What a nanobody needs to hold VapC: questions and answers

The target is ribonuclease VapC from a cyanobacterium, a member of a family best known as the toxin halves of bacterial toxin–antitoxin pairs. The binder is a nanobody, numbered here straight along its chain. Every structure and every verdict below is computed, not measured at the bench.

Target sequence: MTTAFRCVVDASVAIKQFIRDPLSEKTIELFALLVEPETEFLVPDLFYIEMANILWKYLRAGQLTARQVQEALTFLEGYPLWVFSTVPLMREAVNLGIAYNLTAYDGSYVALAKRLDAPLLTLDRKLFEALATSSLAVFWFDDFPIP

Starting nanobody: QVQLVESGGGLVQAGGSLRLSCAASGRTSSLNTMGWFRQAPGKEREIVGAINRRIGSTYYADSVRGRVTISRDYAQNTVYLQMNSLKPEDTAVYYCAALKFPFIDSLTPENEDVYWGQGTQVTVSS

The two are predicted to dock like this:
Amino acid sequence: MTTAFRCVVDASVAIKQFIRDPLSEKTIELFALLVEPETEFLVPDLFYIEMANILWKYLRAGQLTARQVQEALTFLEGYPLWVFSTVPLMREAVNLGIAYNLTAYDGSYVALAKRLDAPLLTLDRKLFEALATSSLAVFWFDDFPIP
Amino acid sequence: QVQLVESGGGLVQAGGSLRLSCAASGRTSSLNTMGWFRQAPGKEREIVGAINRRIGSTYYADSVRGRVTISRDYAQNTVYLQMNSLKPEDTAVYYCAALKFPFIDSLTPENEDVYWGQGTQVTVSS
Repeated sequence: MTTAFRCVVDASVAIKQFIRDPLSEKTIELFALLVEPETEFLVPDLFYIEMANILWKYLRAGQLTARQVQEALTFLEGYPLWVFSTVPLMREAVNLGIAYNLTAYDGSYVALAKRLDAPLLTLDRKLFEALATSSLAVFWFDDFPIP
Repeated sequence: QVQLVESGGGLVQAGGSLRLSCAASGRTSSLNTMGWFRQAPGKEREIVGAINRRIGSTYYADSVRGRVTISRDYAQNTVYLQMNSLKPEDTAVYYCAALKFPFIDSLTPENEDVYWGQGTQVTVSS
């Protein structure tokens, strides 16, 4: 019996596939796994606005063109991600923020990962370090082997 | 790594058609952008068209718009260039190009991250 790969990804990881960065190729390889129907990437719905805002900042800074931003948005729309409403997550997100000194935004990713028993992949140093001593499955993406 | 092999080039009369193939091998699952370039004698390498393999969006240069179609066979890791209504001005070496980044406008001869094939000759006689 083959176990499907599941993870929660945050914007700090996902953005790397659209910019020039040492982890860009690894991030592209991660998202290429989505061609396999058993692969599940899980995100809270705020993920999309976070990505849009990051792409907008790169456009404003002249680091991406308007055409590139539109292509990236189309790419994101086409990914078969499992998208979760933040309404049922928000209480636990706040509770995790209190427990680990996180924003509610970061807490929503952690809450989703905890709820679905899936690893959270991140490149947000503050989030990773805040949970380093916890039993929660939060991984620094650079160190995470692509299955 | 990634290797690109073109085929289907040859001699064709003006007004004719030709289909070029580009087979990718190696670590191909992360190749998001593929396309075709051409270089006529004494000229710069220029884009013919490109396709985003995942989402299927395409781009065609103005000089060939309406006469070419790029398509893909995702299972065989192959991209095709169908050229119709060929003119002597289309005579060139045709190169397949690929890029991991999903941006068609990043598929350029100046981008060091682009993978290139060896090229296939297309000759259109008048």

The starting design sits mainly on helical parts of the target, with CDR3 doing much of the work. The binder's F101 lies against the target's Q17, F18, I19, R20 and S24, while its F103 reaches F18, L64, Q68, E71 and A72. Charged pairs join the binder's K100 to the target's E25 and the binder's D113 to R20. The binder's D105 hydrogen-bonds to Q68 but also lies near E71, which carries the same charge. From CDR2, N52, R54 and I55 gather around the target's F75. Each mutant below is built on the best design so far, and each question can be guessed at before reading on.

What happens if F103, in the middle of CDR3, becomes an acid, F103→D? The mutant underperforms by a wide margin in silico, and the starting design stays the best so far. F103 rests on the target's F18, L64, Q68, E71 and A72; with D103 the predicted complex is too uncertain to read any contacts. A likely reason is that a small, negatively charged side chain is poorly suited to a largely nonpolar site that also holds the acidic E71.

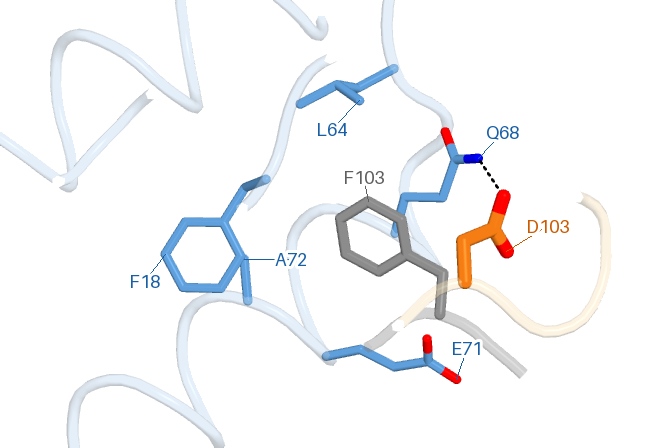
Close-up of F103→D, with the old side chain in gray, the new one in orange and the target's F18, L64, Q68, E71 and A72 in blue. The close-ups each come from a single predicted structure, whose polar contacts are dashed; the text counts only contacts that most of the models share.

Can two contact residues both shrink to serine, N52→S in CDR2 and F101→S in CDR3? This mutant underperforms in silico, so neither mutation is kept. S52 has only a faint contact with the target's F75, where N52 had lain against it. S101 gives up Q17, F18, I19, R20 and S24 for a slight touch on I28. Elsewhere, the binder's Y74 loses V35 and its D113 comes near the like-charged E25. Lost side-chain bulk probably matters, but the pair cannot be separated.

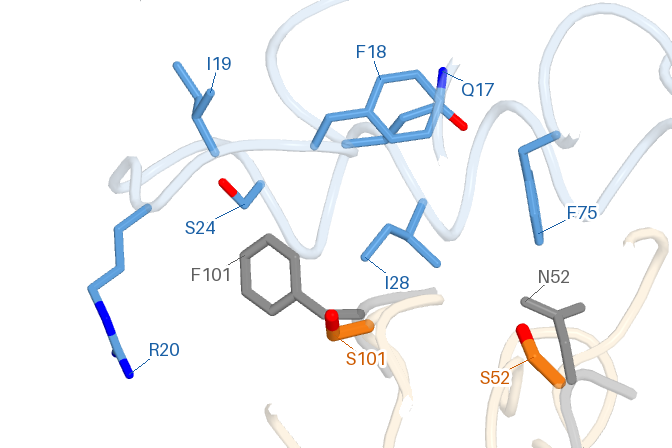
Close-up of N52→S and F101→S, with the target's Q17, F18, I19, R20, S24, I28 and F75.

Does a longer, acidic side chain work at the same CDR2 position, N52→E? It falls far short of the best design so far in silico, which is left unchanged. N52 lies against the target's F75, and no dependable contacts can be read for E52. One plausible reason is charge: the target's acidic E71 is close to this region.

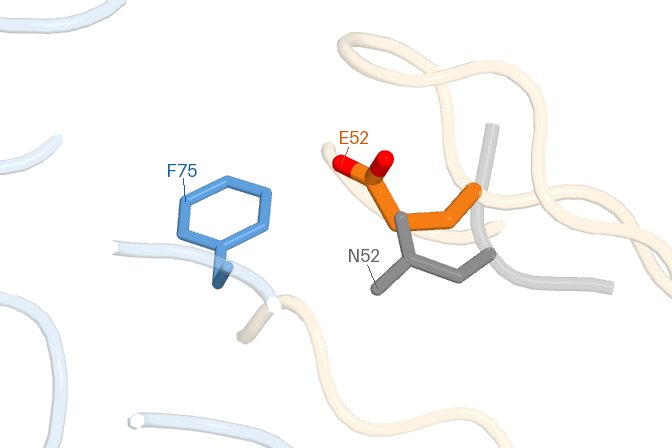
Close-up of N52→E, with the target's F75.

What if I55 in CDR2 changes to its close relative, I55→L, while F101→S is made in CDR3? The mutant underperforms in silico, and both mutations are dropped. L55 still covers the target's T74 and F75, just as I55 did. S101 again keeps only a trace of contact, with I28, in place of F101's broad patch from Q17 to S24. The binder's D105 also loses its packing on Q68, and D113 again nears E25. The loss of the large ring at 101 is the more visible change, though the test does not isolate it.

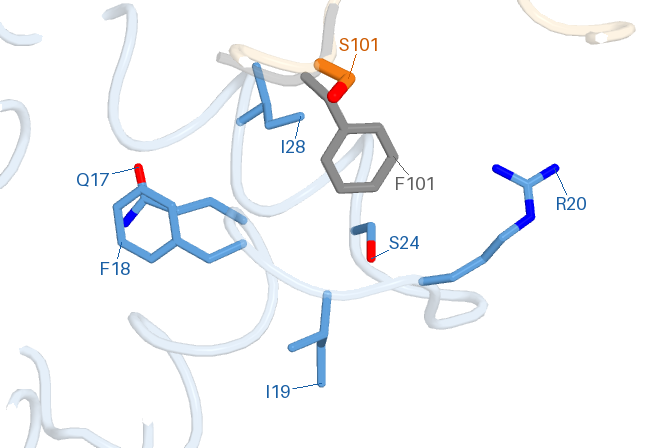
Close-up of F101→S, with the target's Q17, F18, I19, R20, S24 and I28.

How much can a single added methyl group do in CDR3, S106→T? Here the mutant outperforms its parent in silico, and T106 is carried forward. Yet position 106 makes only a marginal contact with the target's Q68 both before and after. Elsewhere the binder's I55 gains E71, while Y74 loses V35. These contacts do not really explain the gain.

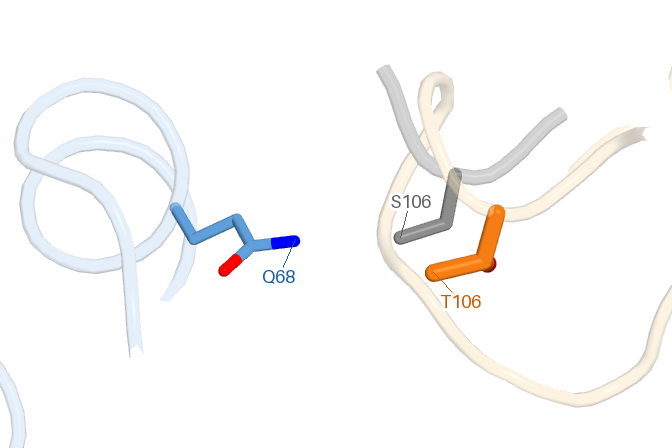
Close-up of S106→T, with the target's Q68.

What do three mutations do together: S30→L in CDR1, N52→K in CDR2 and D105→S in CDR3? The triple mutant outperforms in silico, and all three join T106 in the best design so far. L30 now packs on the target's E25, I28 and E29, where S30 hardly met I28 and A32. K52 trades N52's contact with F75 for a salt bridge to E71 and a hydrogen bond to that residue's backbone. S105 gives up D105's hydrogen bond to Q68, but packs on R67 and bonds to E71 through both its backbone and its side chain. The binder's R27 and S29 also pick up E25 and E29 respectively, while K100 loses its salt bridge with E29. Better charge matching around E71 is a reasonable inference, but no single mutation can claim the credit.

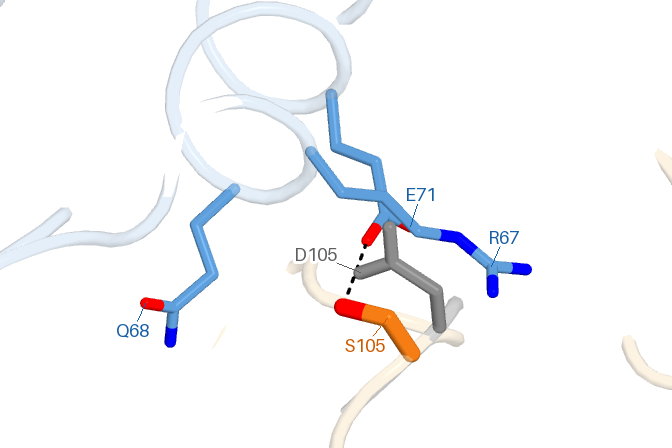
Close-up of D105→S, with the old binder laid onto the new pose and the target's R67, Q68 and E71.

Is any large nonpolar side chain good enough at the tip of CDR3, as in F101→M? By a wide margin, this mutant underperforms in silico, so F101 stays. In its parent, F101 packs on the target's Q17, F18 and I19; the model of M101 is too unsure to show what replaces them. Methionine is nonpolar and fairly large but has no aromatic ring, which suggests that the ring itself matters here.

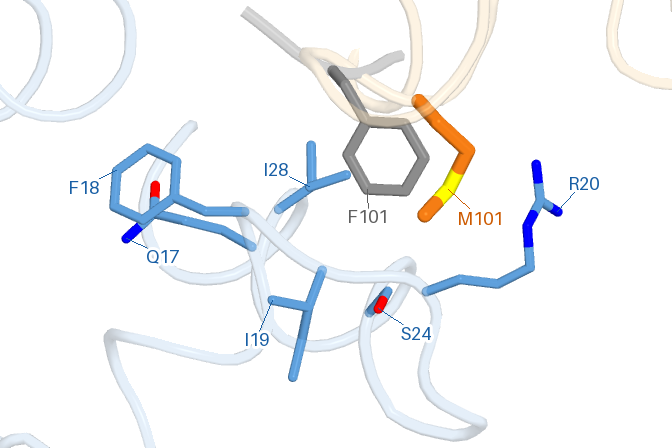
Close-up of F101→M, with the target's Q17, F18, I19, R20, S24 and I28.

Could the new leucine in CDR1 be swapped for something smaller and more polar, L30→T? The mutant does far worse than its parent in silico, and L30 is retained. L30 lies on the target's E25, I28 and E29, and none of that can be reliably traced for T30. Threonine offers less nonpolar surface to I28, which may be the cost.

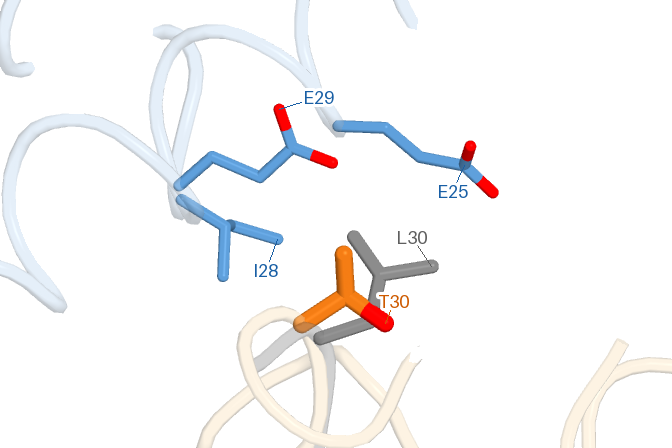
Close-up of L30→T, with the target's E25, I28 and E29.

If an acid is unsuitable at 103, might an uncharged polar side chain serve, F103→Q? It too underperforms heavily in silico, and F103 remains. The phenylalanine's contacts with the target's F18, L64, Q68, E71 and A72 have no trustworthy counterpart in the Q103 model. Glutamine is neutral, so charge cannot be the whole story; its polarity and missing ring are the likelier faults.

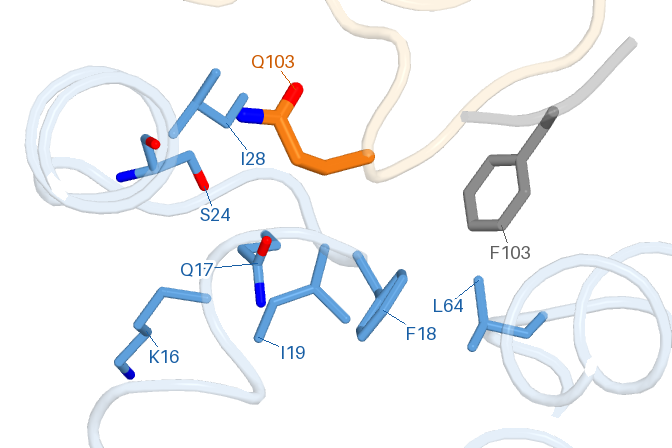
Close-up of F103→Q, with the variant laid onto the earlier design's pose and the target's K16, Q17, F18, I19, S24, I28 and L64.

What does trimming one carbon from CDR2 do, I55→V? The mutant underperforms in silico, so I55 is kept. V55 still meets the target's F75 and G78 but no longer reaches T74. Nearby, the binder's K52 loses its salt bridge with E71 and R54 loses Y79. The smaller side chain seems to fill this spot less well.

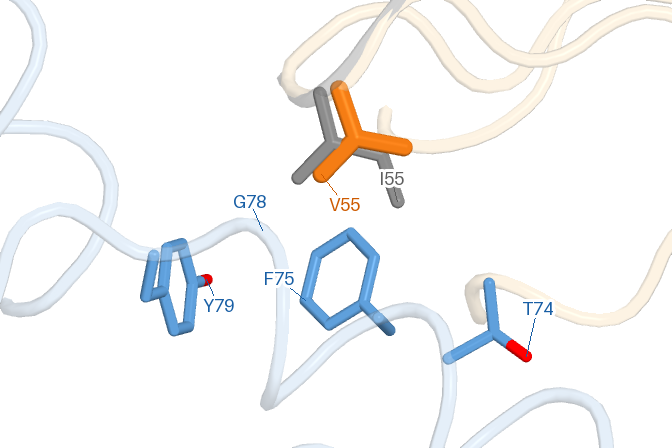
Close-up of I55→V, with the target's T74, F75, G78 and Y79.

How does the design take three mutations spread over all three loops, N32→S, R54→A and F103→H? Very badly: the mutant underperforms by a large margin in silico, and none is adopted. In the parent, N32 touches the target's F75, R54 spans A32, F75 and Y79, and F103 fills its place by F18, L64, Q68, E71 and A72. The new model is too doubtful to assign contacts to any of the three replacements. Histidine is aromatic but more polar than phenylalanine, a possible handicap, though the blame cannot be divided.

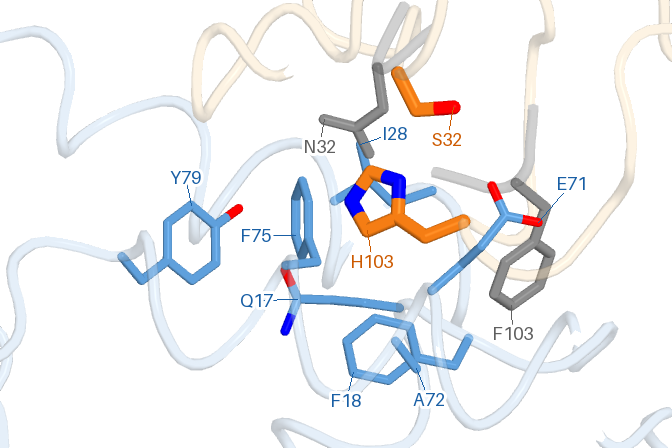
Close-up of N32→S and F103→H, with the variant laid onto the earlier design's pose and the target's Q17, F18, I28, E71, A72, F75 and Y79.

What if the side chain at 103 is removed altogether, F103→G? This mutant lags far behind in silico, and the best design so far is unchanged. Glycine has nothing to place against F18, L64, Q68, E71 and A72 of the target, and no reliable arrangement emerges. The simplest inference is that the site needs to be filled.

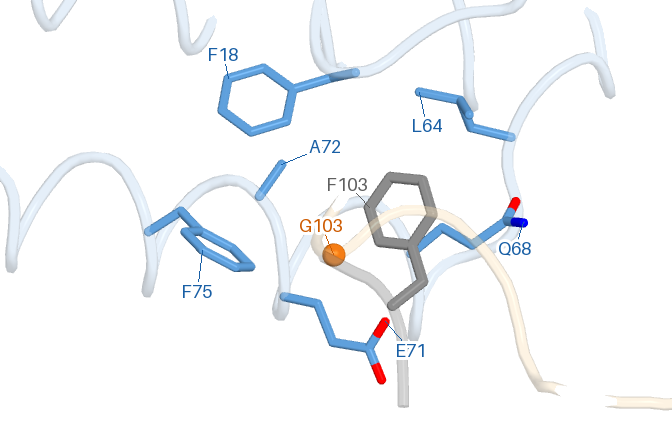
Close-up of F103→G, with the target's F18, L64, Q68, E71, A72 and F75.

Can nonpolar side chains at two positions be paired with a new acid, in R54→I, F103→L and S105→E? The mutant underperforms in silico, and all three are set aside. I54 keeps the target's Y79 but loses A32 and F75. L103 holds on to F18 alone. E105 drops S105's packing on R67 and its hydrogen bonds to E71, leaving a weak brush with Q68. The binder's F101 does gain R20 and I28, which is evidently not enough. An acid facing E71 is an unpromising match by charge, but the three effects are mixed.

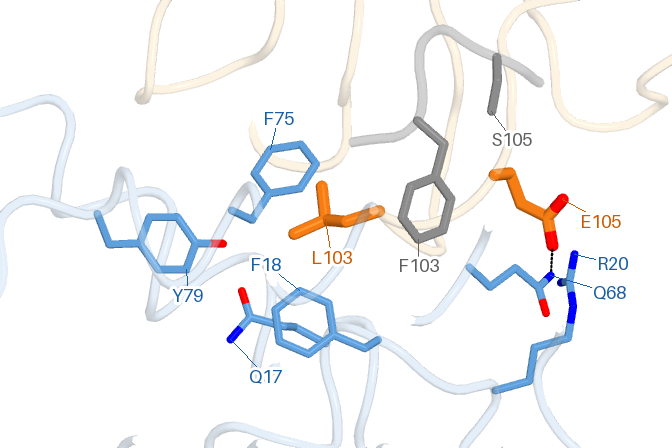
Close-up of F103→L and S105→E, with the old binder laid onto the new pose and the target's Q17, F18, R20, Q68, F75 and Y79.

Would a basic residue near E71 make up for a smaller CDR1 side chain, with S105→R alongside L30→T? No: the pair underperforms by a wide margin in silico, and L30 and S105 both stay. L30's packing on the target's E25, I28 and E29, and S105's bonds to E71, cannot be followed into this uncertain model. Since L30→T fares just as poorly by itself, the result says little about R105.

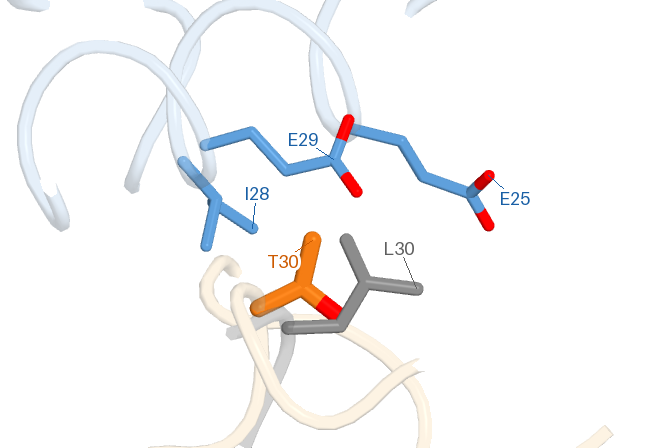
Close-up of L30→T, with the variant laid onto the earlier design's pose and the target's E25, I28 and E29.

What about returning CDR1 to its original serine, L30→S, with F103→L in CDR3? The double mutant performs much worse in silico, and neither mutation is accepted. L30 had covered the target's E25, I28 and E29, and F103 the patch from F18 to A72; neither replacement can be placed with any assurance. Both changes reduce nonpolar bulk, a likely weakness, but their shares are unknown.

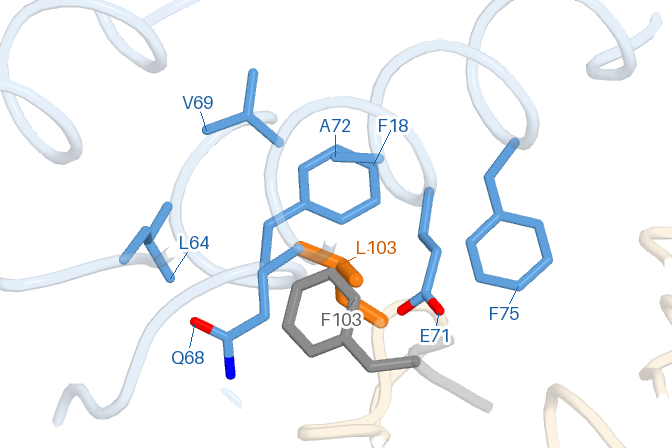
Close-up of F103→L, with the target's F18, L64, Q68, V69, E71, A72 and F75.

Does leucine do any better than methionine at the CDR3 tip, F101→L? It does not: the mutant underperforms severely in silico, and F101 holds its place. The contacts that F101 makes with the target's Q17, F18 and I19 cannot be recovered from the L101 model. Leucine is greasy but not aromatic, so this again points towards the ring.

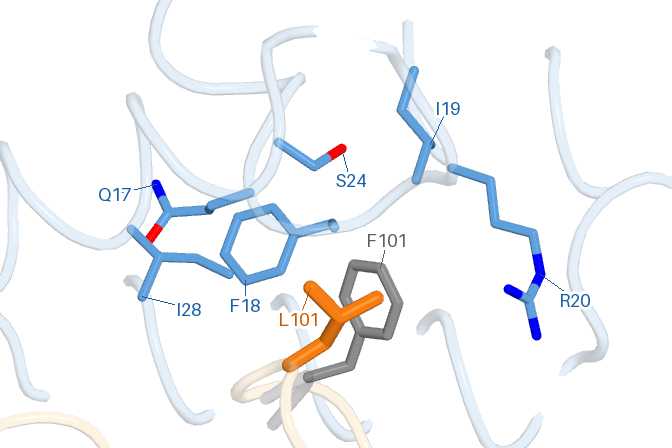
Close-up of F101→L, with the target's Q17, F18, I19, R20, S24 and I28.

Can the CDR2 salt bridge be given up for an aromatic ring, K52→F, while T106→D is made in CDR3? Yes, the double mutant outperforms in silico, and both mutations are carried forward. F52 loses K52's charged and hydrogen-bonded links to the target's E71, but packs on E71 and F75. D106 hydrogen-bonds to Q68, which T106 had only packed against. The binder's F101 also gains R20 and I28, whereas R54 loses F75 and Y79 and F103 loses E71. Ring against ring at F75 is a sensible explanation, although D106 may contribute as much.

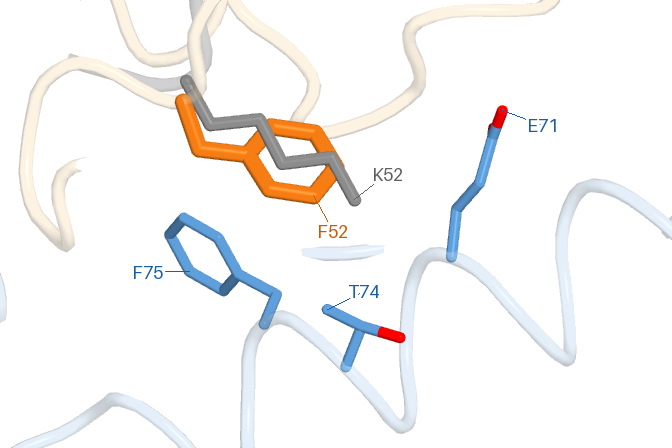
Close-up of K52→F, with the target's E71, T74 and F75.

What if lysine returns to CDR2 and two neighbours change as well, F52→K, I55→F and F103→Y? The triple mutant underperforms in silico, so F52, I55 and F103 all stay. K52 recovers its salt bridge and hydrogen bond to the target's E71 and still packs on F75. F55 shifts to G78 and P80, losing F75 and Y79. Y103 gains a hydrogen bond to the backbone of F18 and touches E71 and A72, but loses L64. The binder's F101 also loses I28. Since new polar bonds appear and the mutant still falls behind, those bonds do not seem to repay what is lost, and no one mutation can be singled out.

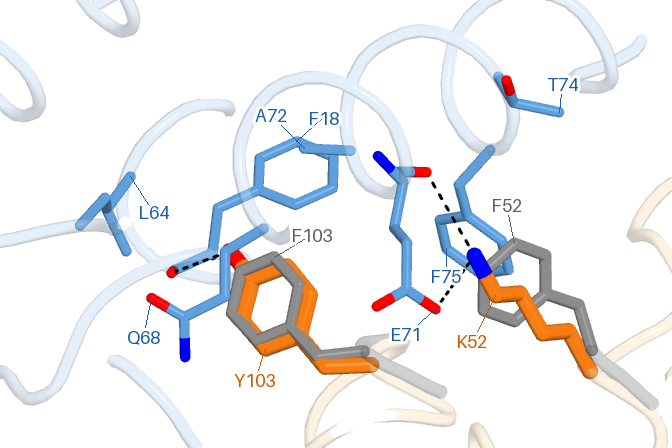
Close-up of F52→K and F103→Y, with the target's F18, L64, Q68, E71, A72, T74 and F75.

The best design overall is therefore the one carrying L30, F52, S105 and D106, and it far outperforms the starting nanobody in silico.

Final nanobody: QVQLVESGGGLVQAGGSLRLSCAASGRTSLLNTMGWFRQAPGKEREIVGAIFRRIGSTYYADSVRGRVTISRDYAQNTVYLQMNSLKPEDTAVYYCAALKFPFISDLTPENEDVYWGQGTQVTVSS

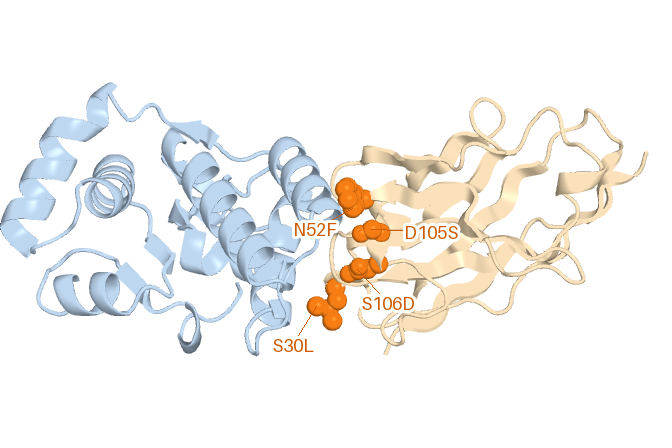
The whole final complex, with the target in pale blue, the binder in pale orange and the side chains that differ from the start shown as orange spheres.

What, then, does this target want from a binder? The predictions favor two phenylalanines in CDR3 above all. At 101, beside the target's Q17, F18 and I19, leucine and methionine each fail alone, so a nonpolar side chain without a ring is not enough. At 103, beside F18, L64 and Q68, the acid, the amide and glycine each fail alone; histidine, leucine and tyrosine also lose, but only in company with other mutations.

Around these two, the predictions favor a nonpolar side chain at 30 against I28, with leucine preferred to threonine in the improved design. They favor isoleucine at 55, since valine loses alone, while leucine and phenylalanine lose only in combinations. Position 52 is more flexible: lysine, which can pair with E71, and phenylalanine, which can pack on F75, both appear in winning combinations, whereas glutamate fails alone. At 105, a small serine that bonds to E71 looks suitable and glutamate looks doubtful, though neither is tested alone. Aspartate at 106, bonded to Q68, is promising with the same reservation.

The binder's K100 and D113 make charge pairs with the target's E25 and R20 in the final model; neither is ever mutated, so keeping them is prudent, not proven. In short, the predictions favor aromatic rings at the centre, nonpolar packing beside them and matched charges at the acidic residues. They advise against shrinking the central rings, or making them polar, and against placing a new acid near E71.